User: The target is a bacterial galectin: MNITEFLSHLESHSEKTLLLVLPDGGFIPAHFHITEVGHVKKNFIDCGGTRRSTESCLLQTWTADDTDHRLVAGKLSMIFGKAGDVLPHHDLPVEIEFEDFSVSQFPVTEAQVKGDVLVFQLGLKHTDCLAKELCLPGVCGPAPKVNLLGCAPGSGCC
The starting design is an 84-residue minibinder: GIEEELRRALLELPERGEPQFRYDAYAILAMRLPSLRAHAIFDEVRAAFREAYRRAGEGSVSDEELQRLAIEVFARHGIYVELQ

Co-folded model of the target and the binder:
Amino acid sequence: MNITEFLSHLESHSEKTLLLVLPDGGFIPAHFHITEVGHVKKNFIDCGGTRRSTESCLLQTWTADDTDHRLVAGKLSMIFGKAGDVLPHHDLPVEIEFEDFSVSQFPVTEAQVKGDVLVFQLGLKHTDCLAKELCLPGVCGPAPKVNLLGCAPGSGCC
Amino acid sequence: GIEEELRRALLELPERGEPQFRYDAYAILAMRLPSLRAHAIFDEVRAAFREAYRRAGEGSVSDEELQRLAIEVFARHGIYVELQ
């Protein structure tokens, strides 16, 4: 779900309380705050030496001792209005950052409305090898000189 | 109150399905209770449902069993719901 779609849900249901559903069907605690609206850009070289880039809008959640706190959709929409110079465009995928045992990032996949709440379903991110033709067994010929460490078959290559 | 809202969500479970009941139940709990208490009750409902599915294996769990399990969890937390 990109920023345009995410904002459309927030603006259409501005009075509703936000809830976030983790991929395992649990919830981020209902008293969460959004403490950061950020632009994340990752520039990298894949294991085949190709230069690549990925981007997202990252919303950091945070929970404290204020267990009666509830975030209203219109409040988050206003916070986005203040993020205009941080976000280069609204085609960026929206991700939620949540800390339980570890800090993790989850794409927003769906929205549902039920009475006084707006619920966003979170999905999973998966790692992948973007140069699979160079990393898979039987397709890895002589290693390219520009190849990064760990690209040999069976050695954890991509 | 919370009991009547949860009763209505339970009555709707056969028509709307168990995934939708989970969303409805948590929304009701989170809007009526302190966040950590709502979270604890919801997690117990999920655990009861997961265990029921695990015991059924390739079989199915009836809507009546899911309703009974949720009512039992609510009762352990002082929330008394009757489906009549």
How does it sit on the target?

Advisor: The structures and binding changes described here are all computed, not measured. The binder mainly uses its second and third helices. From helix 2, Tyr26 lies against target Leu19 and Phe27, Ala27 and Met31 meet target Val117, and Asp24 forms a salt bridge with target Lys114. Helix 3 follows the target's loops, with Ser35 at target His31 and Phe42 at target Phe27.

User: What does Tyr23Ile do?

Advisor: It ranks far better than the start and becomes the parent, the design that further mutations build on. On helix 2, tyrosine touches target Val21 and hydrogen-bonds to target Gln121. Isoleucine instead nestles against target Phe27, Gln112 and Val119. A compact, branched side chain probably suits this largely nonpolar patch better.

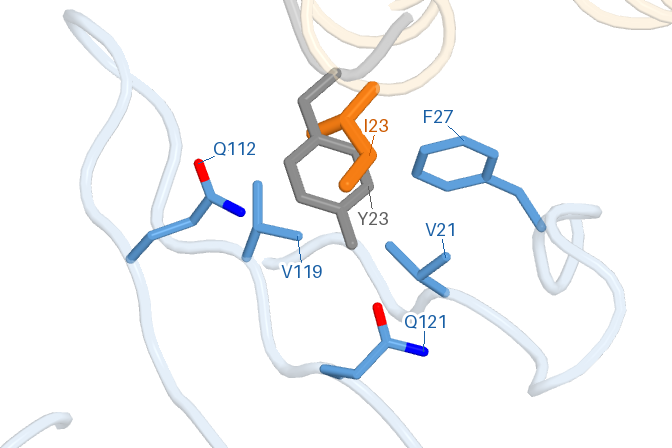
Tyr23Ile, with the old side chain in gray, the new one in orange, and target Val21, Phe27, Gln112, Val119 and Gln121 in blue. The close-ups each come from a single predicted structure, whose polar contacts are dashed; the text goes by what most predictions agree on, which may be fewer bonds.

User: What about Pro19Glu/Leu36Glu?

Advisor: Predicted binding is stronger, and both mutations are kept. On helix 2, Glu19 grazes target Gln121, where proline has no steady contact. On helix 3, Glu36 rests on target Thr67 as leucine does. Binder Gln20 and Ile23 gain contact with target Lys114. Replacing proline may help helix 2 settle, but neither mutation is tested alone.

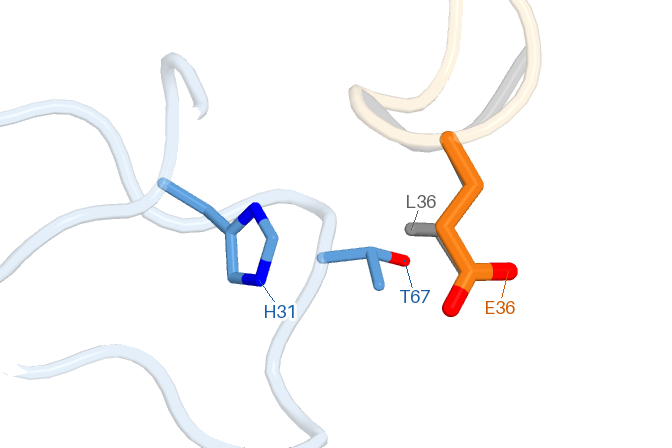
Leu36Glu beside target His31 and Thr67.

User: And Ala30Gly/Leu33His?

Advisor: This step ranks far worse, so the parent stays. Binder Ala30 in helix 2 and Leu33 in the following loop both hydrogen-bond to target Arg70 through their backbones. The variant cannot be placed reliably, so its contacts are unknown. Flexible glycine may loosen the helix that positions those bonds.

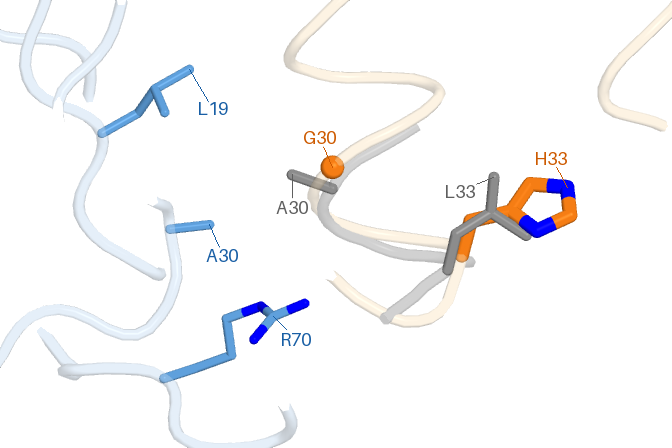
Ala30Gly/Leu33His with target Leu19, Ala30 and Arg70.

User: How does Gln20Leu/Ala30Ile fare?

Advisor: Computed binding goes down sharply, and the pair is dropped. No dependable bound arrangement emerges. Leucine cannot make the side-chain hydrogen bonds that binder Gln20 offers target Gln112 and Lys114, and isoleucine may be too bulky for alanine's place. Either could be responsible.

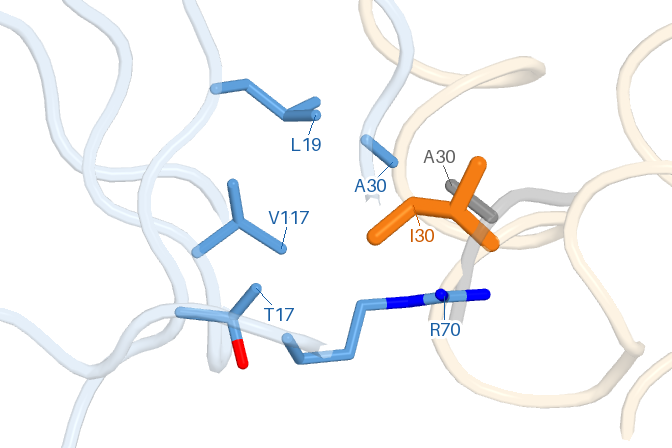
Ala30Ile among target Thr17, Leu19, Ala30, Arg70 and Val117.

User: What happens with Met31Tyr?

Advisor: It ranks far lower than the parent. On helix 2, methionine lies across target Thr17 and Val117. Tyrosine keeps Val117 but trades Thr17 for target Asp116, while binder Gln20 and Ile23 lose their hold on target Lys114. The rigid ring may displace the helix where flexible methionine adapts.

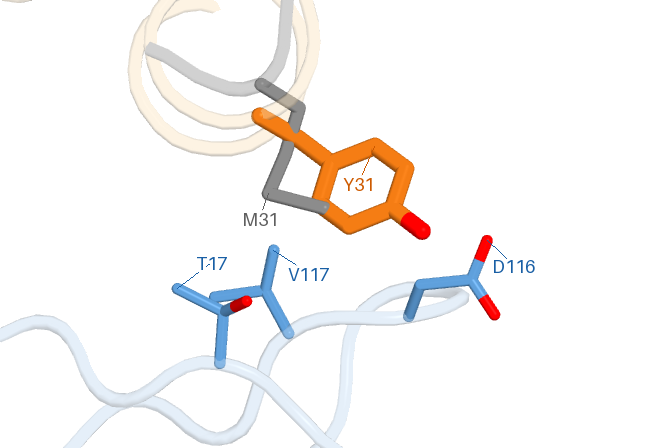
Met31Tyr with target Thr17, Asp116 and Val117.

User: And Tyr26Ile/Phe42Tyr?

Advisor: Predicted binding is weaker, so neither is kept. Binder Tyr26 touches target Leu19, Phe27 and Ala30 and hydrogen-bonds to that alanine's backbone, whereas isoleucine reaches only Phe27. Binder Tyr42 retains the contact with target Phe27 and adds a hydrogen bond to the backbone of target Gly25. The losses at position 26 plausibly outweigh that addition.

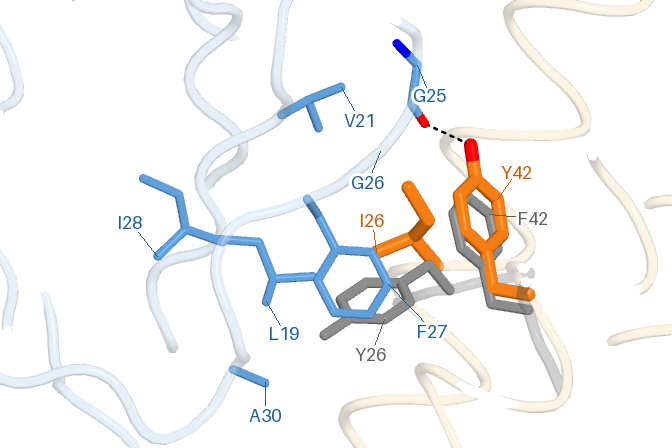
Tyr26Ile/Phe42Tyr with target residues including Leu19, Gly25, Phe27 and Ala30.

User: What does Arg22Leu/Asp43Glu do?

Advisor: It ranks higher and becomes the new parent. Position 22 on helix 2 only brushes target Phe27 with either side chain. On helix 3, Glu43 just reaches target Gly26, while aspartate has no steady partner. Binder Arg46 gains contact with target Gly25, and binder His39 draws back from target Phe27 and Pro29. These shifts do not clearly explain the gain.

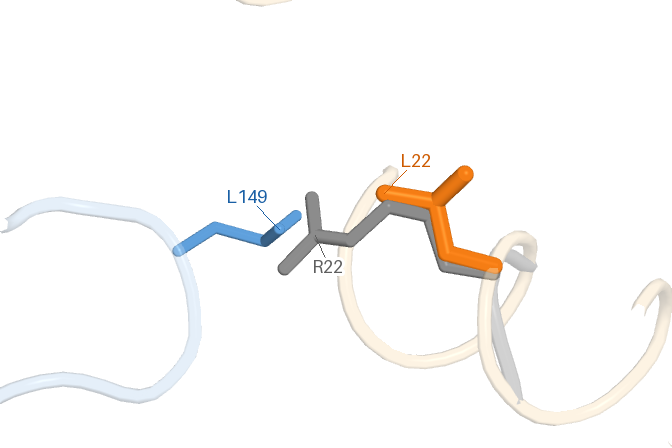
Arg22Leu with target Leu149, the old binder laid onto the new pose.

User: How about Phe42Trp?

Advisor: Predicted binding is greatly reduced, and phenylalanine stays. Tryptophan still meets target Phe27 and adds target Gly26, but binder Ala30 loses target Leu19 and binder Arg46 loses target Gly25. The larger ring may wedge against this loop and disturb the fit elsewhere.

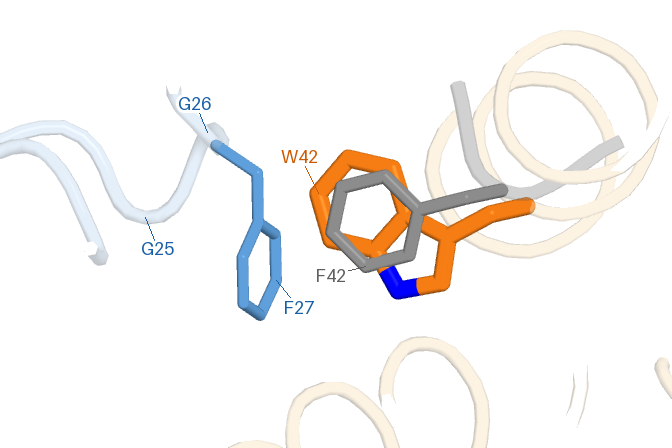
Phe42Trp beside target Gly25, Gly26 and Phe27.

User: And Ala27Trp/Leu33Gln?

Advisor: The pair ranks far worse than the parent. Binder Ala27 sits on target Val117, and tryptophan spreads onto target Lys114 and Gly115 too. Gln33 preserves the backbone bond to target Arg70. Binder Gln20 loses its bond to target Gln112 and binder Ala30 leaves target Leu19, suggesting that the bulky ring props helix 2 away from the strands.

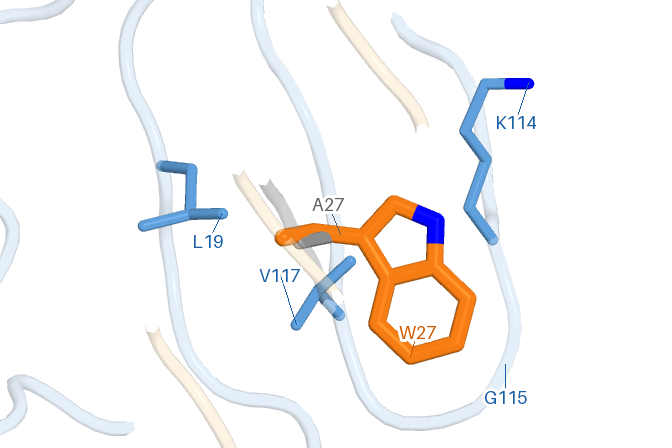
Ala27Trp with target Leu19, Lys114, Gly115 and Val117.

User: What comes of Arg16Asp/Ser35Pro?

Advisor: Computed binding goes down, and the parent stands. On helix 1, Asp16 makes no steady contact but removes a positive charge near target Lys114, which should ease repulsion. Binder Ser35 hydrogen-bonds to target His31 and the backbones of target Ala30 and Thr67. Proline, lacking both a hydroxyl and a backbone NH, still touches His31 and Thr67 but makes none of these bonds. Binder Tyr26 also loses target Ala30, so proline is the likelier cause.

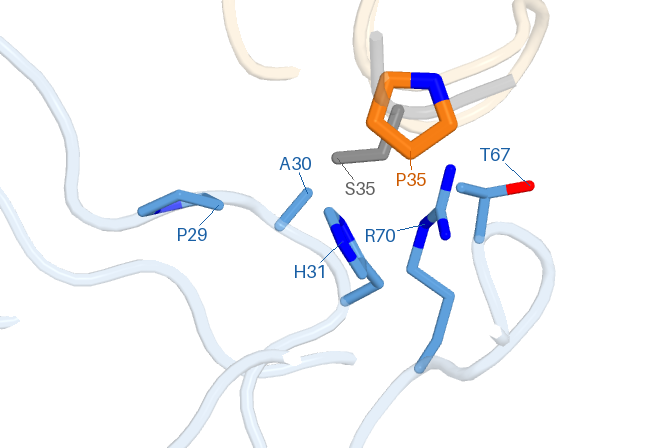
Ser35Pro with target Pro29, Ala30, His31, Thr67 and Arg70.

User: What about Glu43His?

Advisor: It ranks lower, so glutamate remains. Histidine gives up the faint contact with target Gly26, which binder Phe42 now touches, and binder Gln20 loses its bond to target Gln112. The contacts offer no clear reason why this peripheral position matters.

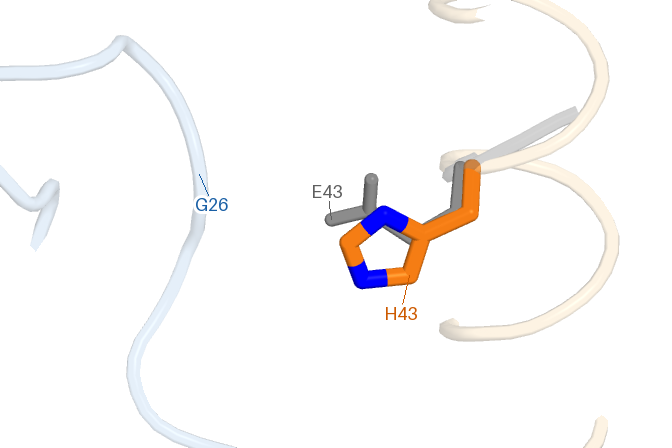
Glu43His with target Gly26.

User: How does Ser35Pro/His39Gln do?

Advisor: Predicted binding is much weaker than the parent's. On helix 3, Gln39 hydrogen-bonds to the backbone of target Phe27, a residue histidine only skims. However, proline again removes serine's bonds, binder Tyr26 loses target Ala30, and binder Glu36 leaves target Thr67. The new bond apparently cannot make up for this.

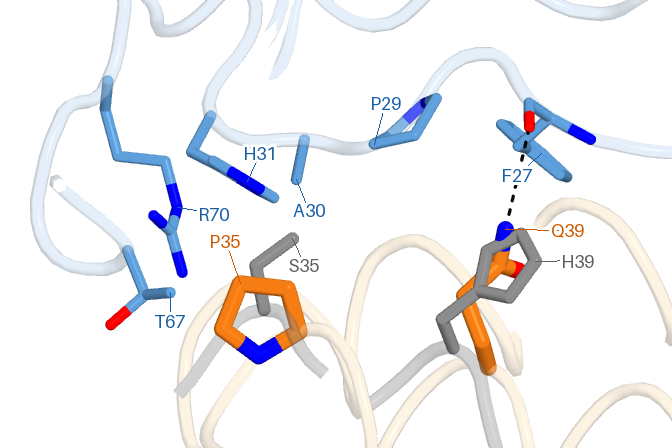
Ser35Pro/His39Gln with target residues including Phe27, Ala30, His31 and Thr67.

User: And Tyr26Gln?

Advisor: This step ranks worse and is set aside. Glutamine keeps target Phe27 but loses target Leu19 and Ala30, including the backbone hydrogen bond, and binder Ile23 slips off Phe27. Like isoleucine, it seems unable to replace a broad ring tipped with a hydroxyl.

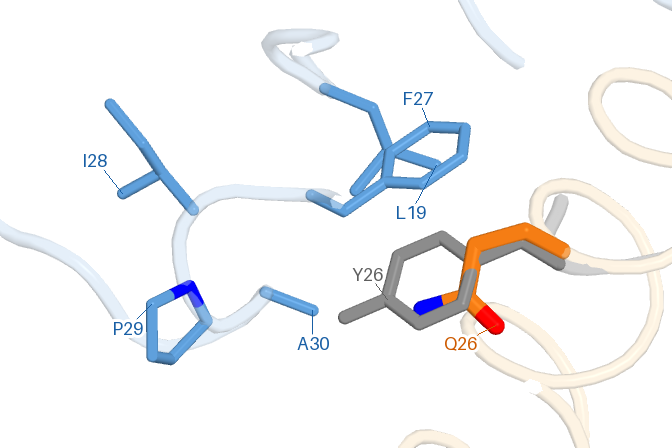
Tyr26Gln among target Leu19, Phe27, Ile28, Pro29 and Ala30.

User: What does Ala30Leu/Arg46Ile do?

Advisor: It ranks far lower, and the parent is retained. The variant has no trustworthy placement. In the parent, binder Ala30 tucks against target Leu19, where leucine may not fit. Arg46 on helix 3 holds target Asp24 through a salt bridge and a hydrogen bond to its backbone, neither of which isoleucine's side chain can supply. The two effects cannot be separated here.

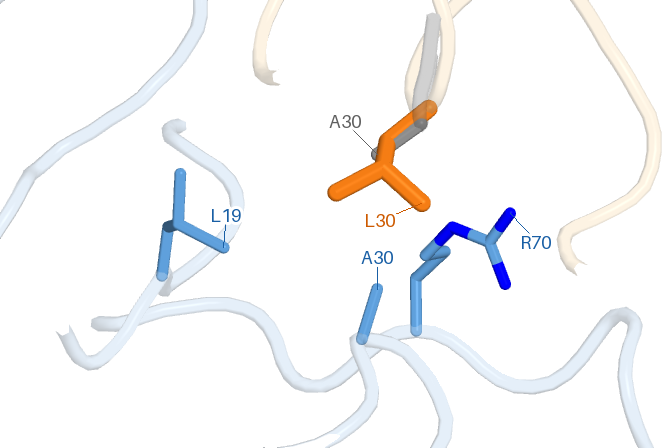
Ala30Leu with target Leu19, Ala30 and Arg70.

User: How about Ser35Pro/Glu36Lys?

Advisor: Computed binding goes down steeply, so both are discarded. Serine's hydrogen bonds disappear again, as does the one from binder Tyr26 to target Ala30. Lys36 finds no steady partner, whereas glutamate rests on target Thr67. Altering both neighbors probably loosens this end of helix 3 from the target's loops.

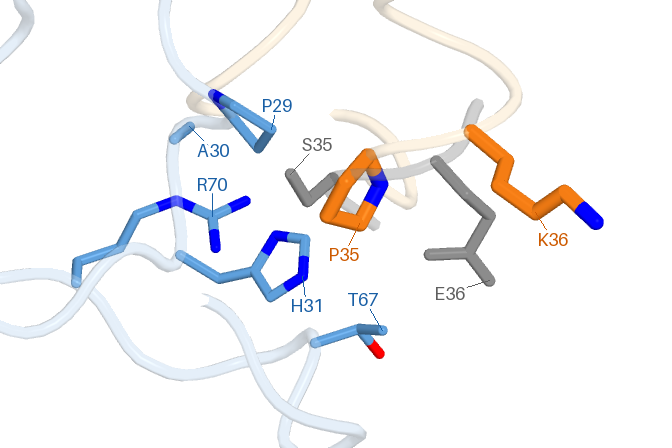
Ser35Pro/Glu36Lys with target Pro29, Ala30, His31, Thr67 and Arg70.

User: And Gln20Glu/Ala27Leu?

Advisor: Against the parent, it ranks far worse. Glu20 forms a salt bridge with target Lys114 in place of glutamine's hydrogen bonds to target Gln112 and Lys114. Leu27 reaches beyond target Val117 to Leu19 and Lys114, but binder Ile23 loses target Val119 and binder Ala30 loses target Leu19. As with tryptophan, bulk at position 27 may cost its neighbors their fit.

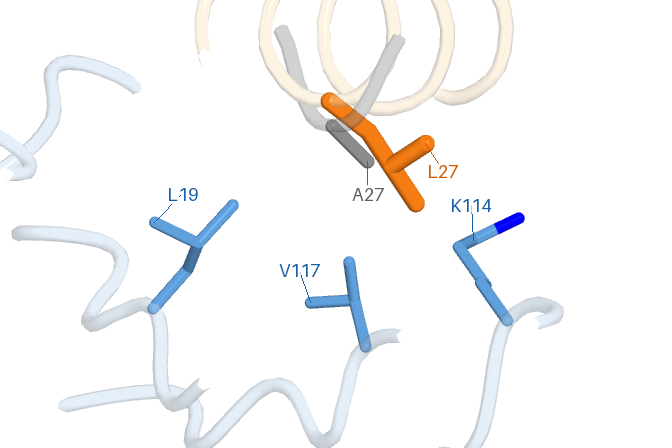
Ala27Leu with target Leu19, Lys114 and Val117.

User: What happens with Met31Thr/Phe42Asn?

Advisor: Predicted binding is much reduced, and neither is kept. The shorter Thr31 loses target Thr17 and hardly reaches target Val117. Asn42 still touches target Phe27, but with a small polar amide replacing an aromatic ring. Both remove nonpolar surface, which likely contributes to the drop.

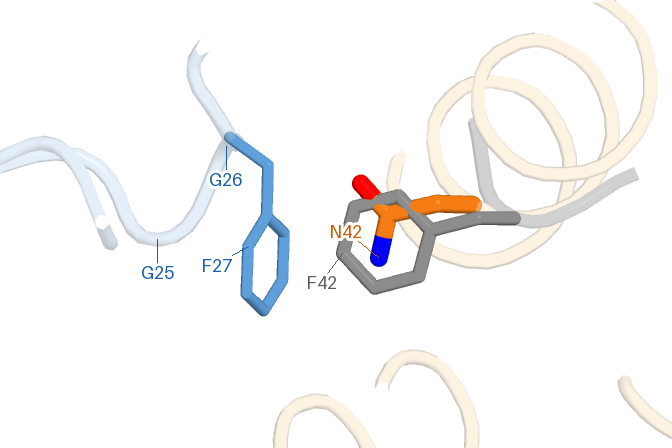
Phe42Asn beside target Gly25, Gly26 and Phe27.

User: Which design ranks best overall?

Advisor: The one carrying Pro19Glu/Arg22Leu/Tyr23Ile/Leu36Glu/Asp43Glu. It ranks far better than the start, and its interface is predicted with confidence.

Its sequence is: GIEEELRRALLELPERGEEQFLIDAYAILAMRLPSERAHAIFEEVRAAFREAYRRAGEGSVSDEELQRLAIEVFARHGIYVELQ

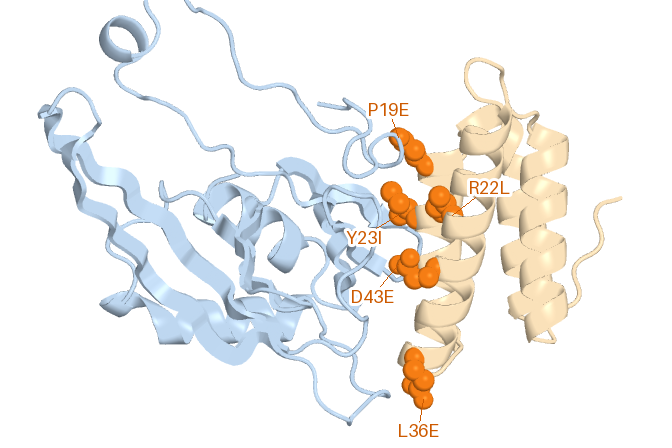
The whole final complex, with the target pale blue, the binder pale orange and the side chains that differ from the start as orange spheres.

User: What does this target want from a binder?

Advisor: The predictions favor a close-fitting, mostly nonpolar face on helix 2. That means compact Ile23 against target Phe27 and Val119, Tyr26 spanning target Leu19 and Phe27 while bonding to the backbone of target Ala30, and flexible Met31 over target Thr17 and Val117. Alanine appears to suit binder positions 27 and 30, though that evidence comes from paired mutations. On helix 3, phenylalanine is favored at 42.

Polar contacts surround this core: binder Gln20 and Asp24 at target Lys114, binder Ser35 at target Ala30, His31 and Thr67, and binder Arg46 at target Asp24. At the binder's rim, Glu19 with Glu36 and Leu22 with Glu43 are favored as pairs.

The predictions argue against large rings at binder position 31, tryptophan at 42, smaller side chains at 26 and histidine at 43. Less directly, they disfavor bulk at 27 or 30, glycine at 30 and proline at 35. On this surface, an added contact seems to help little when it disturbs those around it.